The binder in this run covers a mostly helical patch on an ancillary subunit of the SecYEG translocon from a Gammaproteobacteria bacterium. The patch mixes aromatic and aliphatic side chains with charges of both signs.

The target sequence: MEEFESEDQQIQAIKKWWKENGASLLLGLGIGVGALLGWREYLAYQTGHSAEASDLYQTVQTQVASNRLDDEHMRKADTIRNEFADTPYAALVSLAQARHAYENGDAESAIMHLRWAIENSAEADVKHVASLRLARILIAQKQYDEAESVLLGEHPAAFTAGYEELKGDLYVARGEIAQARVAYDKAINAADGNPGRWLLLKRQDLGSVDHS

The starting design, a 76-residue minibinder: MSSDEFDRRIAKRFIRELAEEYEEEYGEEMEPEDLREYLEELALEGFLSSEEADYILEVFLEQKAEEKEEEEEEEE

This is the structural model for those sequences.
Amino acid sequence: MEEFESEDQQIQAIKKWWKENGASLLLGLGIGVGALLGWREYLAYQTGHSAEASDLYQTVQTQVASNRLDDEHMRKADTIRNEFADTPYAALVSLAQARHAYENGDAESAIMHLRWAIENSAEADVKHVASLRLARILIAQKQYDEAESVLLGEHPAAFTAGYEELKGDLYVARGEIAQARVAYDKAINAADGNPGRWLLLKRQDLGSVDHS
Amino acid sequence: MSSDEFDRRIAKRFIRELAEEYEEEYGEEMEPEDLREYLEELALEGFLSSEEADYILEVFLEQKAEEKEEEEEEEE
């Protein structure tokens, strides 16, 4: 079509097109704008929610970092866990609550807090730190089957040294010394030339395999 | 062998080896504060748990108390 018949007919075609398609175009723009505003509001909520959790966490941060909470800060930690569970700070305070409970002789509460951190952590590293601490407490409480269940869980290679060391500790506690040697050897190998003195001494104490 | 006996034996050996190294390097006896600072560093670096660090320090403090009692008996 080389052109419309006249300028008036071009204008009428544009007006007709708009009348026929304008509602659909405005609806599409409205949906698009609504999606953008909804997305922006979601991002603003997430930022504000995380900032509230961060601010509250800073009020207890020194005690969390030292893994020592007093009773006043335990109530603040409870607030973080209960109201900001979807933030990484909730799992961090659960680790500190577990230590506090264990230091006060309440192993059952310590286990509960560690299980909460494992189930609700957004951070894989925190989840595996909590799992290793849980296994250590379970071994100390002589709950060996539960400790083994935790230690058989999947984990990144970065945690292999820690998991194998605690498997060694578990086998020692059960009197399974040959398996303890194997586990400690795996832990030492996974430490990539830097196993630490504590682990080395535990392995050395078990000796080598001999004829006895 | 119980895990309690195992852990205590390892802690005593850890302390002995570290105390010997400390005296070789600095020419003086390792004090509880020196051990505490070192254990805190190891825990921050991930070589010990906080629980293990606390246990080792407890064993050392018990050893120091026993040494003091033995010294007082010898002075009589």

The binder's first helix lies across the target's V172, W198, L201, K202 and D205, while a loop and the third helix approach N194, W198 and R136. Nothing here is measured in a lab: both the structures and the verdicts are computer predictions. Each mutant is made from, and compared with, the best design so far. Substitution positions always refer to the binder.

## Mutant 1: positions 11, 17 and 18

Changing A to S at position 11, E to D at position 17 and L to K at position 18 brings a large predicted loss, with no reliable placement on the target. In the starting helix, A11 touches the target's W198, E17 forms a salt bridge with its R197, and L18 grazes that same arginine. A shorter acid and a new positive charge could both suit R197 poorly, though the effects cannot be separated.

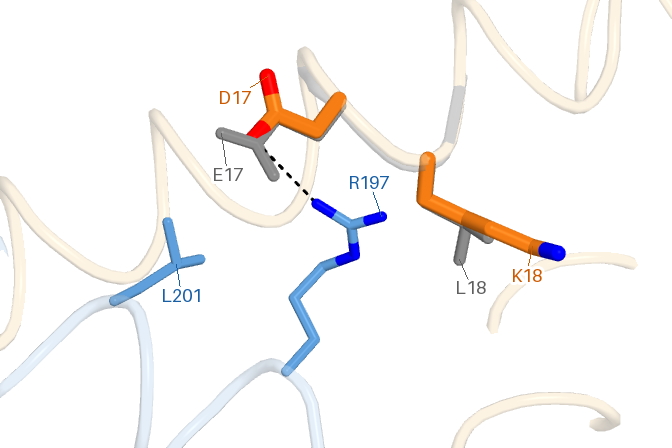
E to D at 17 and L to K at 18 near the target's R197 and L201, with old side chains gray, new ones orange and target residues blue. In every panel, a dashed line is a polar contact in that particular model; the discussion ignores those that don't recur across predictions.

## Mutant 2: positions 15, 50 and 56

I to V at position 15, S to T at position 50 and I to L at position 56 together produce a large predicted loss. Beforehand, I15 has no steady target contact, S50 hydrogen-bonds to the target's R99, and I56 rests on its W198. The mutant cannot be placed with confidence, and the old contacts do not explain why such mild changes cost so much.

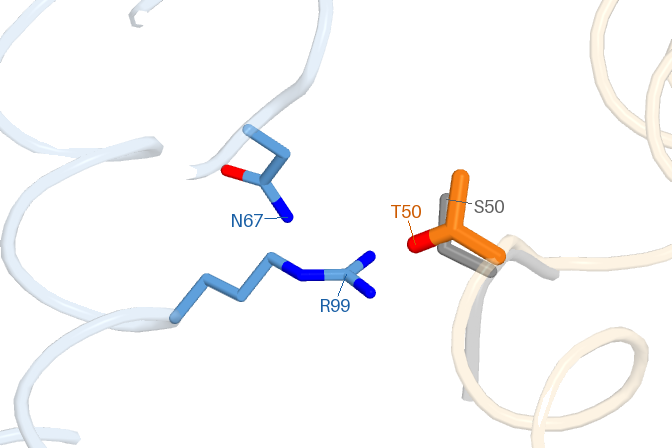
S to T at 50, overlaid on the earlier pose, with the target's N67 and R99.

## Mutant 3: position 9

On its own, R to D at position 9 causes a large predicted loss. R9, in the first helix, forms a salt bridge with the target's D205, whereas the mutant has no dependable binding arrangement. Reversing the charge probably turns attraction into repulsion.

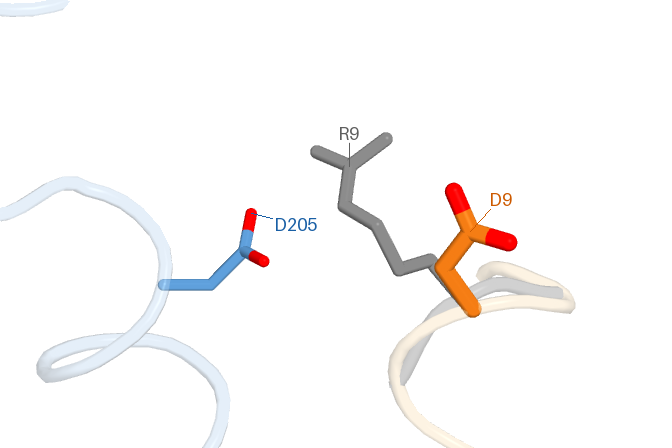
R to D at 9, overlaid on the earlier pose, with the target's D205.

## Mutant 4: positions 1, 48 and 52

This mutant combines M to H at position 1, L to Y at position 48 and E to A at position 52. The predicted loss is large, and its placement is uncertain. M1 only skims the target, but the loop's L48 and the third helix's E52 both lean on the target's W198. E52 also hydrogen-bonds to that tryptophan and forms a salt bridge with R136. Alanine can do neither, and tyrosine may crowd the site.

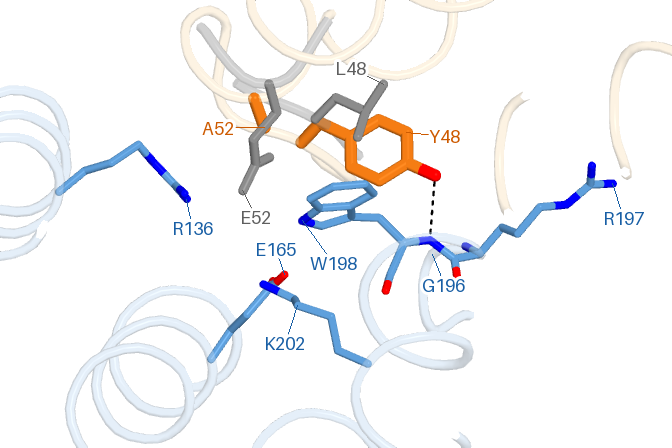
E to A at 52 and L to Y at 48, with target residues including R136, W198 and K202.

## Mutant 5: position 47

With F to M at position 47, the prediction is essentially unchanged. The phenylalanine covers the target's N194, P195 and G196, while methionine keeps only N194. That wider loop contact appears dispensable, and the starting design stays.

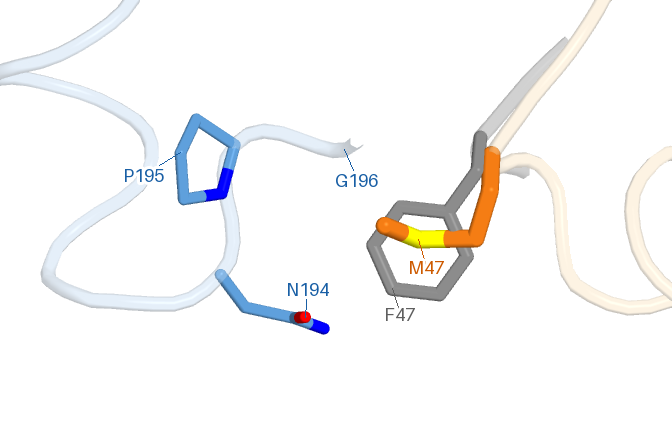
F to M at 47 beside the target's N194, P195 and G196.

## Mutant 6: positions 1, 14 and 51

A large predicted loss follows M to R at position 1, F to I at position 14 and E to R at position 51. M1 is peripheral, F14 lies against the target's R197, W198 and L201, and E51 brushes its R136. With no trustworthy model of the new complex, losing the broad ring and putting arginine beside arginine are both plausible causes.

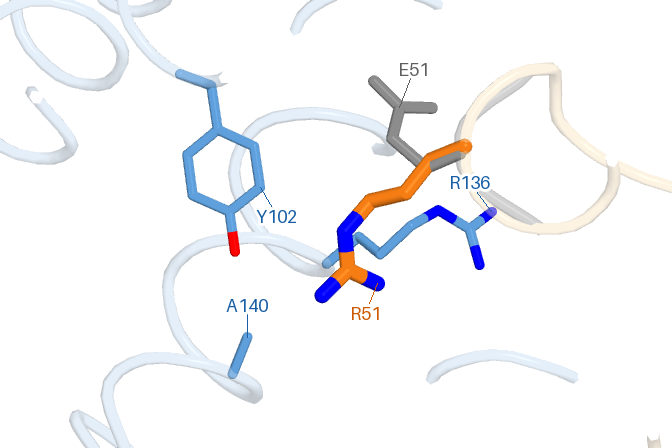
E to R at 51, overlaid on the earlier pose, with the target's Y102, R136 and A140.

## Mutant 7: positions 6, 53 and 68

Substituting F to R at position 6, A to I at position 53 and K to Y at position 68 gives a large predicted loss and no convincing fit. Of the original residues, only F6 steadily touches the target, at V172, K202, D205 and L206. A charged group may sit badly in that partly greasy spot, although the two third-helix substitutions could also disturb the fold.

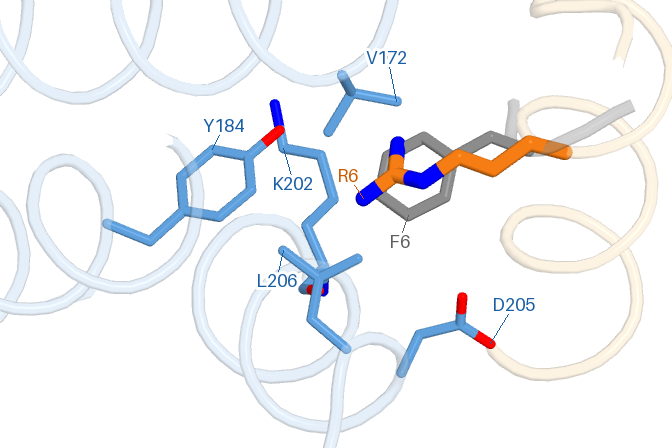
F to R at 6, overlaid on the earlier pose, with the target's V172, Y184, K202, D205 and L206.

## Mutant 8: position 7

D to L at position 7 yields a predicted gain. The aspartate barely reaches the target's W198, and leucine only grazes W198 and K202, so direct contacts explain little. Leucine may help by favoring the helix or by removing a charge beside a hydrophobic patch. Elsewhere, the binder's D54 loses its salt bridge with the target's R99. This mutant becomes the best design so far.

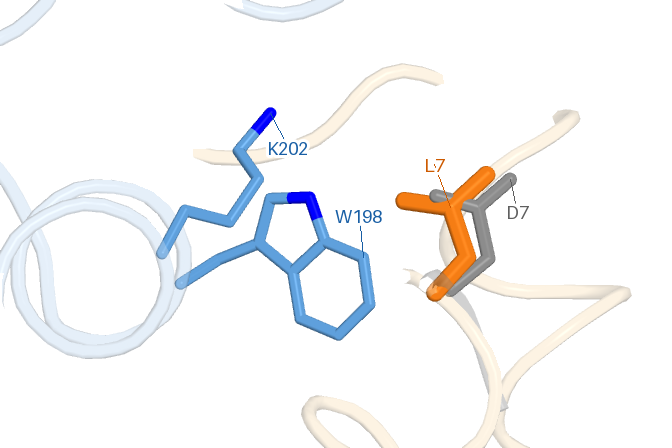
D to L at 7 beside the target's W198 and K202.

## Mutant 9: positions 7, 9 and 10

L to I at position 7, R to M at position 9 and I to T at position 10 add up to a large predicted loss. I7 presses more closely on the target's W198 and K202, but M9 merely touches D205 where arginine made a salt bridge. T10 keeps W198, L201 and K202 and hydrogen-bonds to D205, while the binder's F6 slips off K202 and D205. The missing charge pair would fit mutant 3, though a polar threonine in this hydrophobic spot could also contribute.

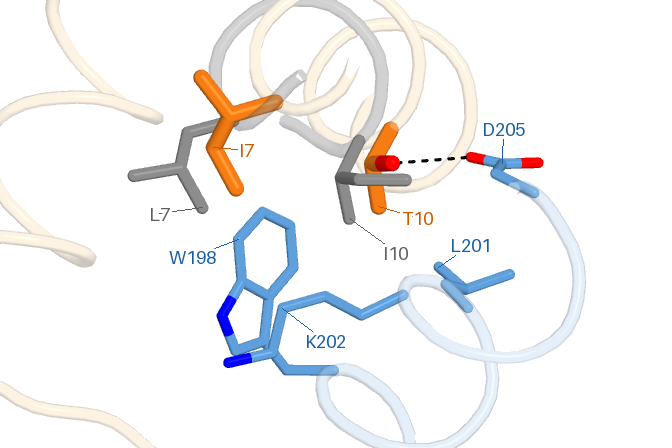
I to T at 10 and L to I at 7, with the target's W198, L201, K202 and D205.

## Mutant 10: positions 3, 47 and 52

Together, S to L at position 3, F to H at position 47 and E to D at position 52 deliver a predicted gain. Where serine touches only the target's A173, leucine also reaches D169 and V172. H47 gives up G196 but adds a hydrogen bond to N194. The shorter D52 keeps its links to R136 and W198, loses a salt bridge with K202, and no longer sits close to the like-charged D169.

Nearby, the binder's E51 pairs with the target's R133, and its Y55 settles against W198. Wider packing and less repulsion may both help, but no substitution can be credited alone. All three join L7 in the best design so far.

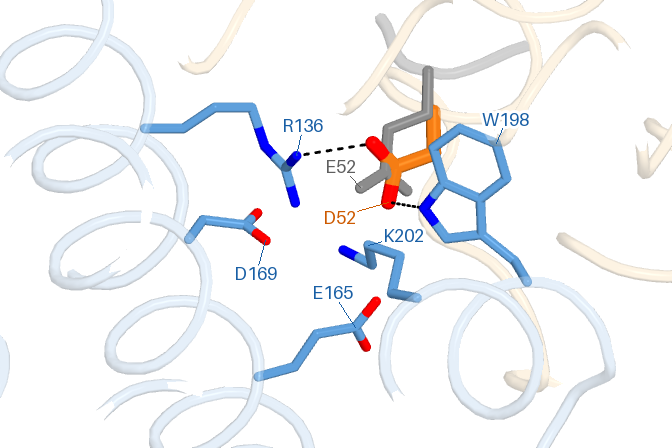
E to D at 52 among the target's R136, E165, D169, W198 and K202.

## Mutant 11: positions 3, 6 and 56

For L to W at position 3, F to N at position 6 and I to V at position 56, the result is a large predicted loss. W3 and V56 keep their predecessors' partners. N6, however, hardly touches the target's V172 and D205, whereas phenylalanine fills the space among those two, Y184, K202 and L206. As in mutant 7, the missing ring is the leading suspect.

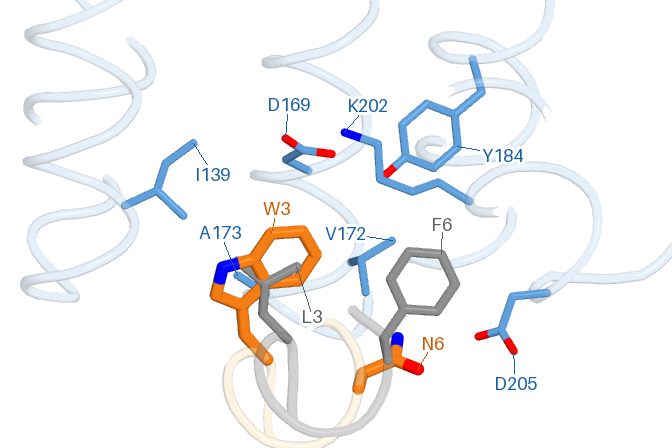
L to W at 3 and F to N at 6, with target residues including V172, A173, Y184 and K202.

## Mutant 12: position 10

Trimming I to V at position 10 makes no appreciable predicted difference. Valine still meets the target's W198, L201, K202 and D205, and the binder's L7 moves closer to W198. A slightly smaller hydrophobic side chain seems sufficient, but I10 stays.

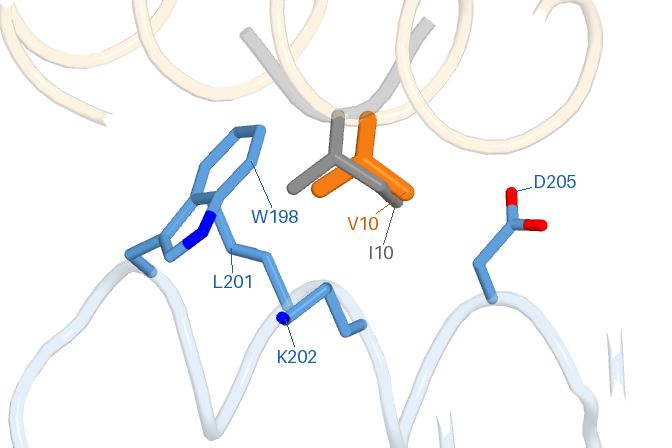
I to V at 10, with the target's W198, L201, K202 and D205.

## Mutant 13: position 18

The prediction holds steady after L to D at position 18. Aspartate turns a glancing contact with the target's R197 into a salt bridge, but the binder's E21 loses its own bridge to that arginine. One acid apparently just replaces another, and L18 is kept.

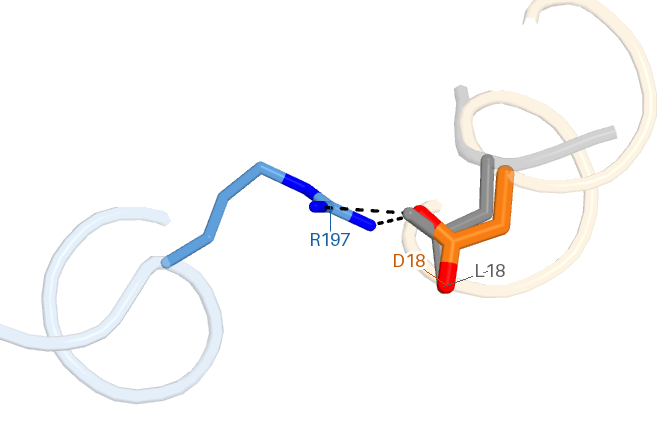
L to D at 18 beside the target's R197.

## Mutant 14: positions 13, 14 and 47

R to T at position 13, F to Y at position 14 and H to S at position 47 bring neither a predicted gain nor a loss. T13 still touches the target's L201 but drops the hydrogen bond to Q204, Y14 preserves the ring's contacts, and S47 lets go of N194. Neither hydrogen bond looks essential in this combination, which is not carried forward.

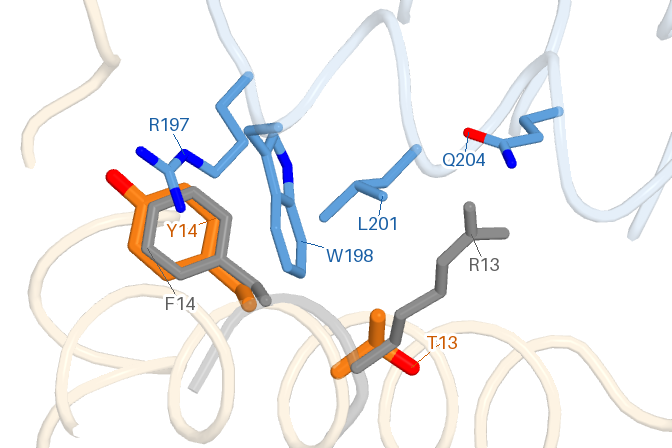
F to Y at 14 and R to T at 13, with the target's R197, W198, L201 and Q204.

## Mutant 15: positions 3, 7 and 13

Making L to F at position 3, L to M at position 7 and R to F at position 13 leads to a large predicted loss, with the binder's placement unresolved. Before the change, L3 covers the target's D169, V172 and A173, L7 lies loosely near W198, and R13 meets L201 and Q204. The new rings may fit poorly, but the contacts do not identify a cause.

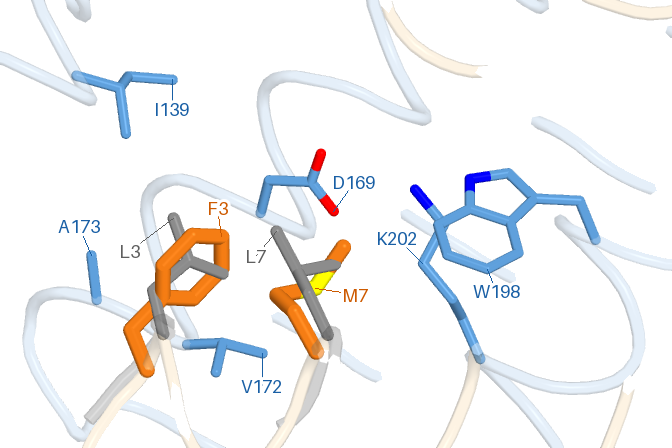
L to F at 3 and L to M at 7, overlaid on the earlier pose, with target residues including V172, A173 and W198.

## What this target wants

The best design overall is mutant 10, carrying L3, L7, H47 and D52. It shows a large predicted gain over the start, with a confidently modelled interface.

The final sequence: MSLDEFLRRIAKRFIRELAEEYEEEYGEEMEPEDLREYLEELALEGHLSSEDADYILEVFLEQKAEEKEEEEEEEE

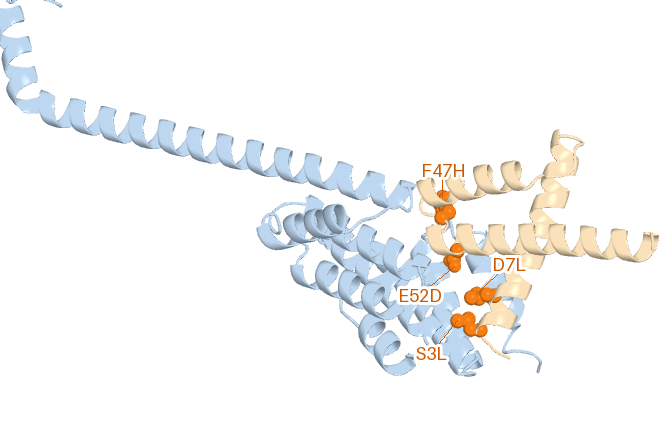
The final complex, with the target pale blue, the binder pale orange and side chains that differ from the start as orange spheres.

The predictions favor a hydrophobic face on the binder's first helix, laid over the target's V172, W198, L201 and L206. That means aromatic rings at 6 and 14, isoleucine or valine at 10, and leucine at 7 and probably 3. The target's W198 is the hub, also receiving the binder's A11, L48, D52, Y55 and I56.

Around this core, the predictions favor matched charges: arginine at 9 for the target's D205, acids at 17 and 21 for its R197, and acids at 51 and 52 for its R133 and R136. Position 47 tolerates varied side chains, and an extra acid at 18 adds nothing evident.

The clearest thing to avoid is an acid at 9. Polar residues at 6 or 10, positive charges at 18 or 51, and alanine at 52 also look risky, although each appears only alongside other substitutions.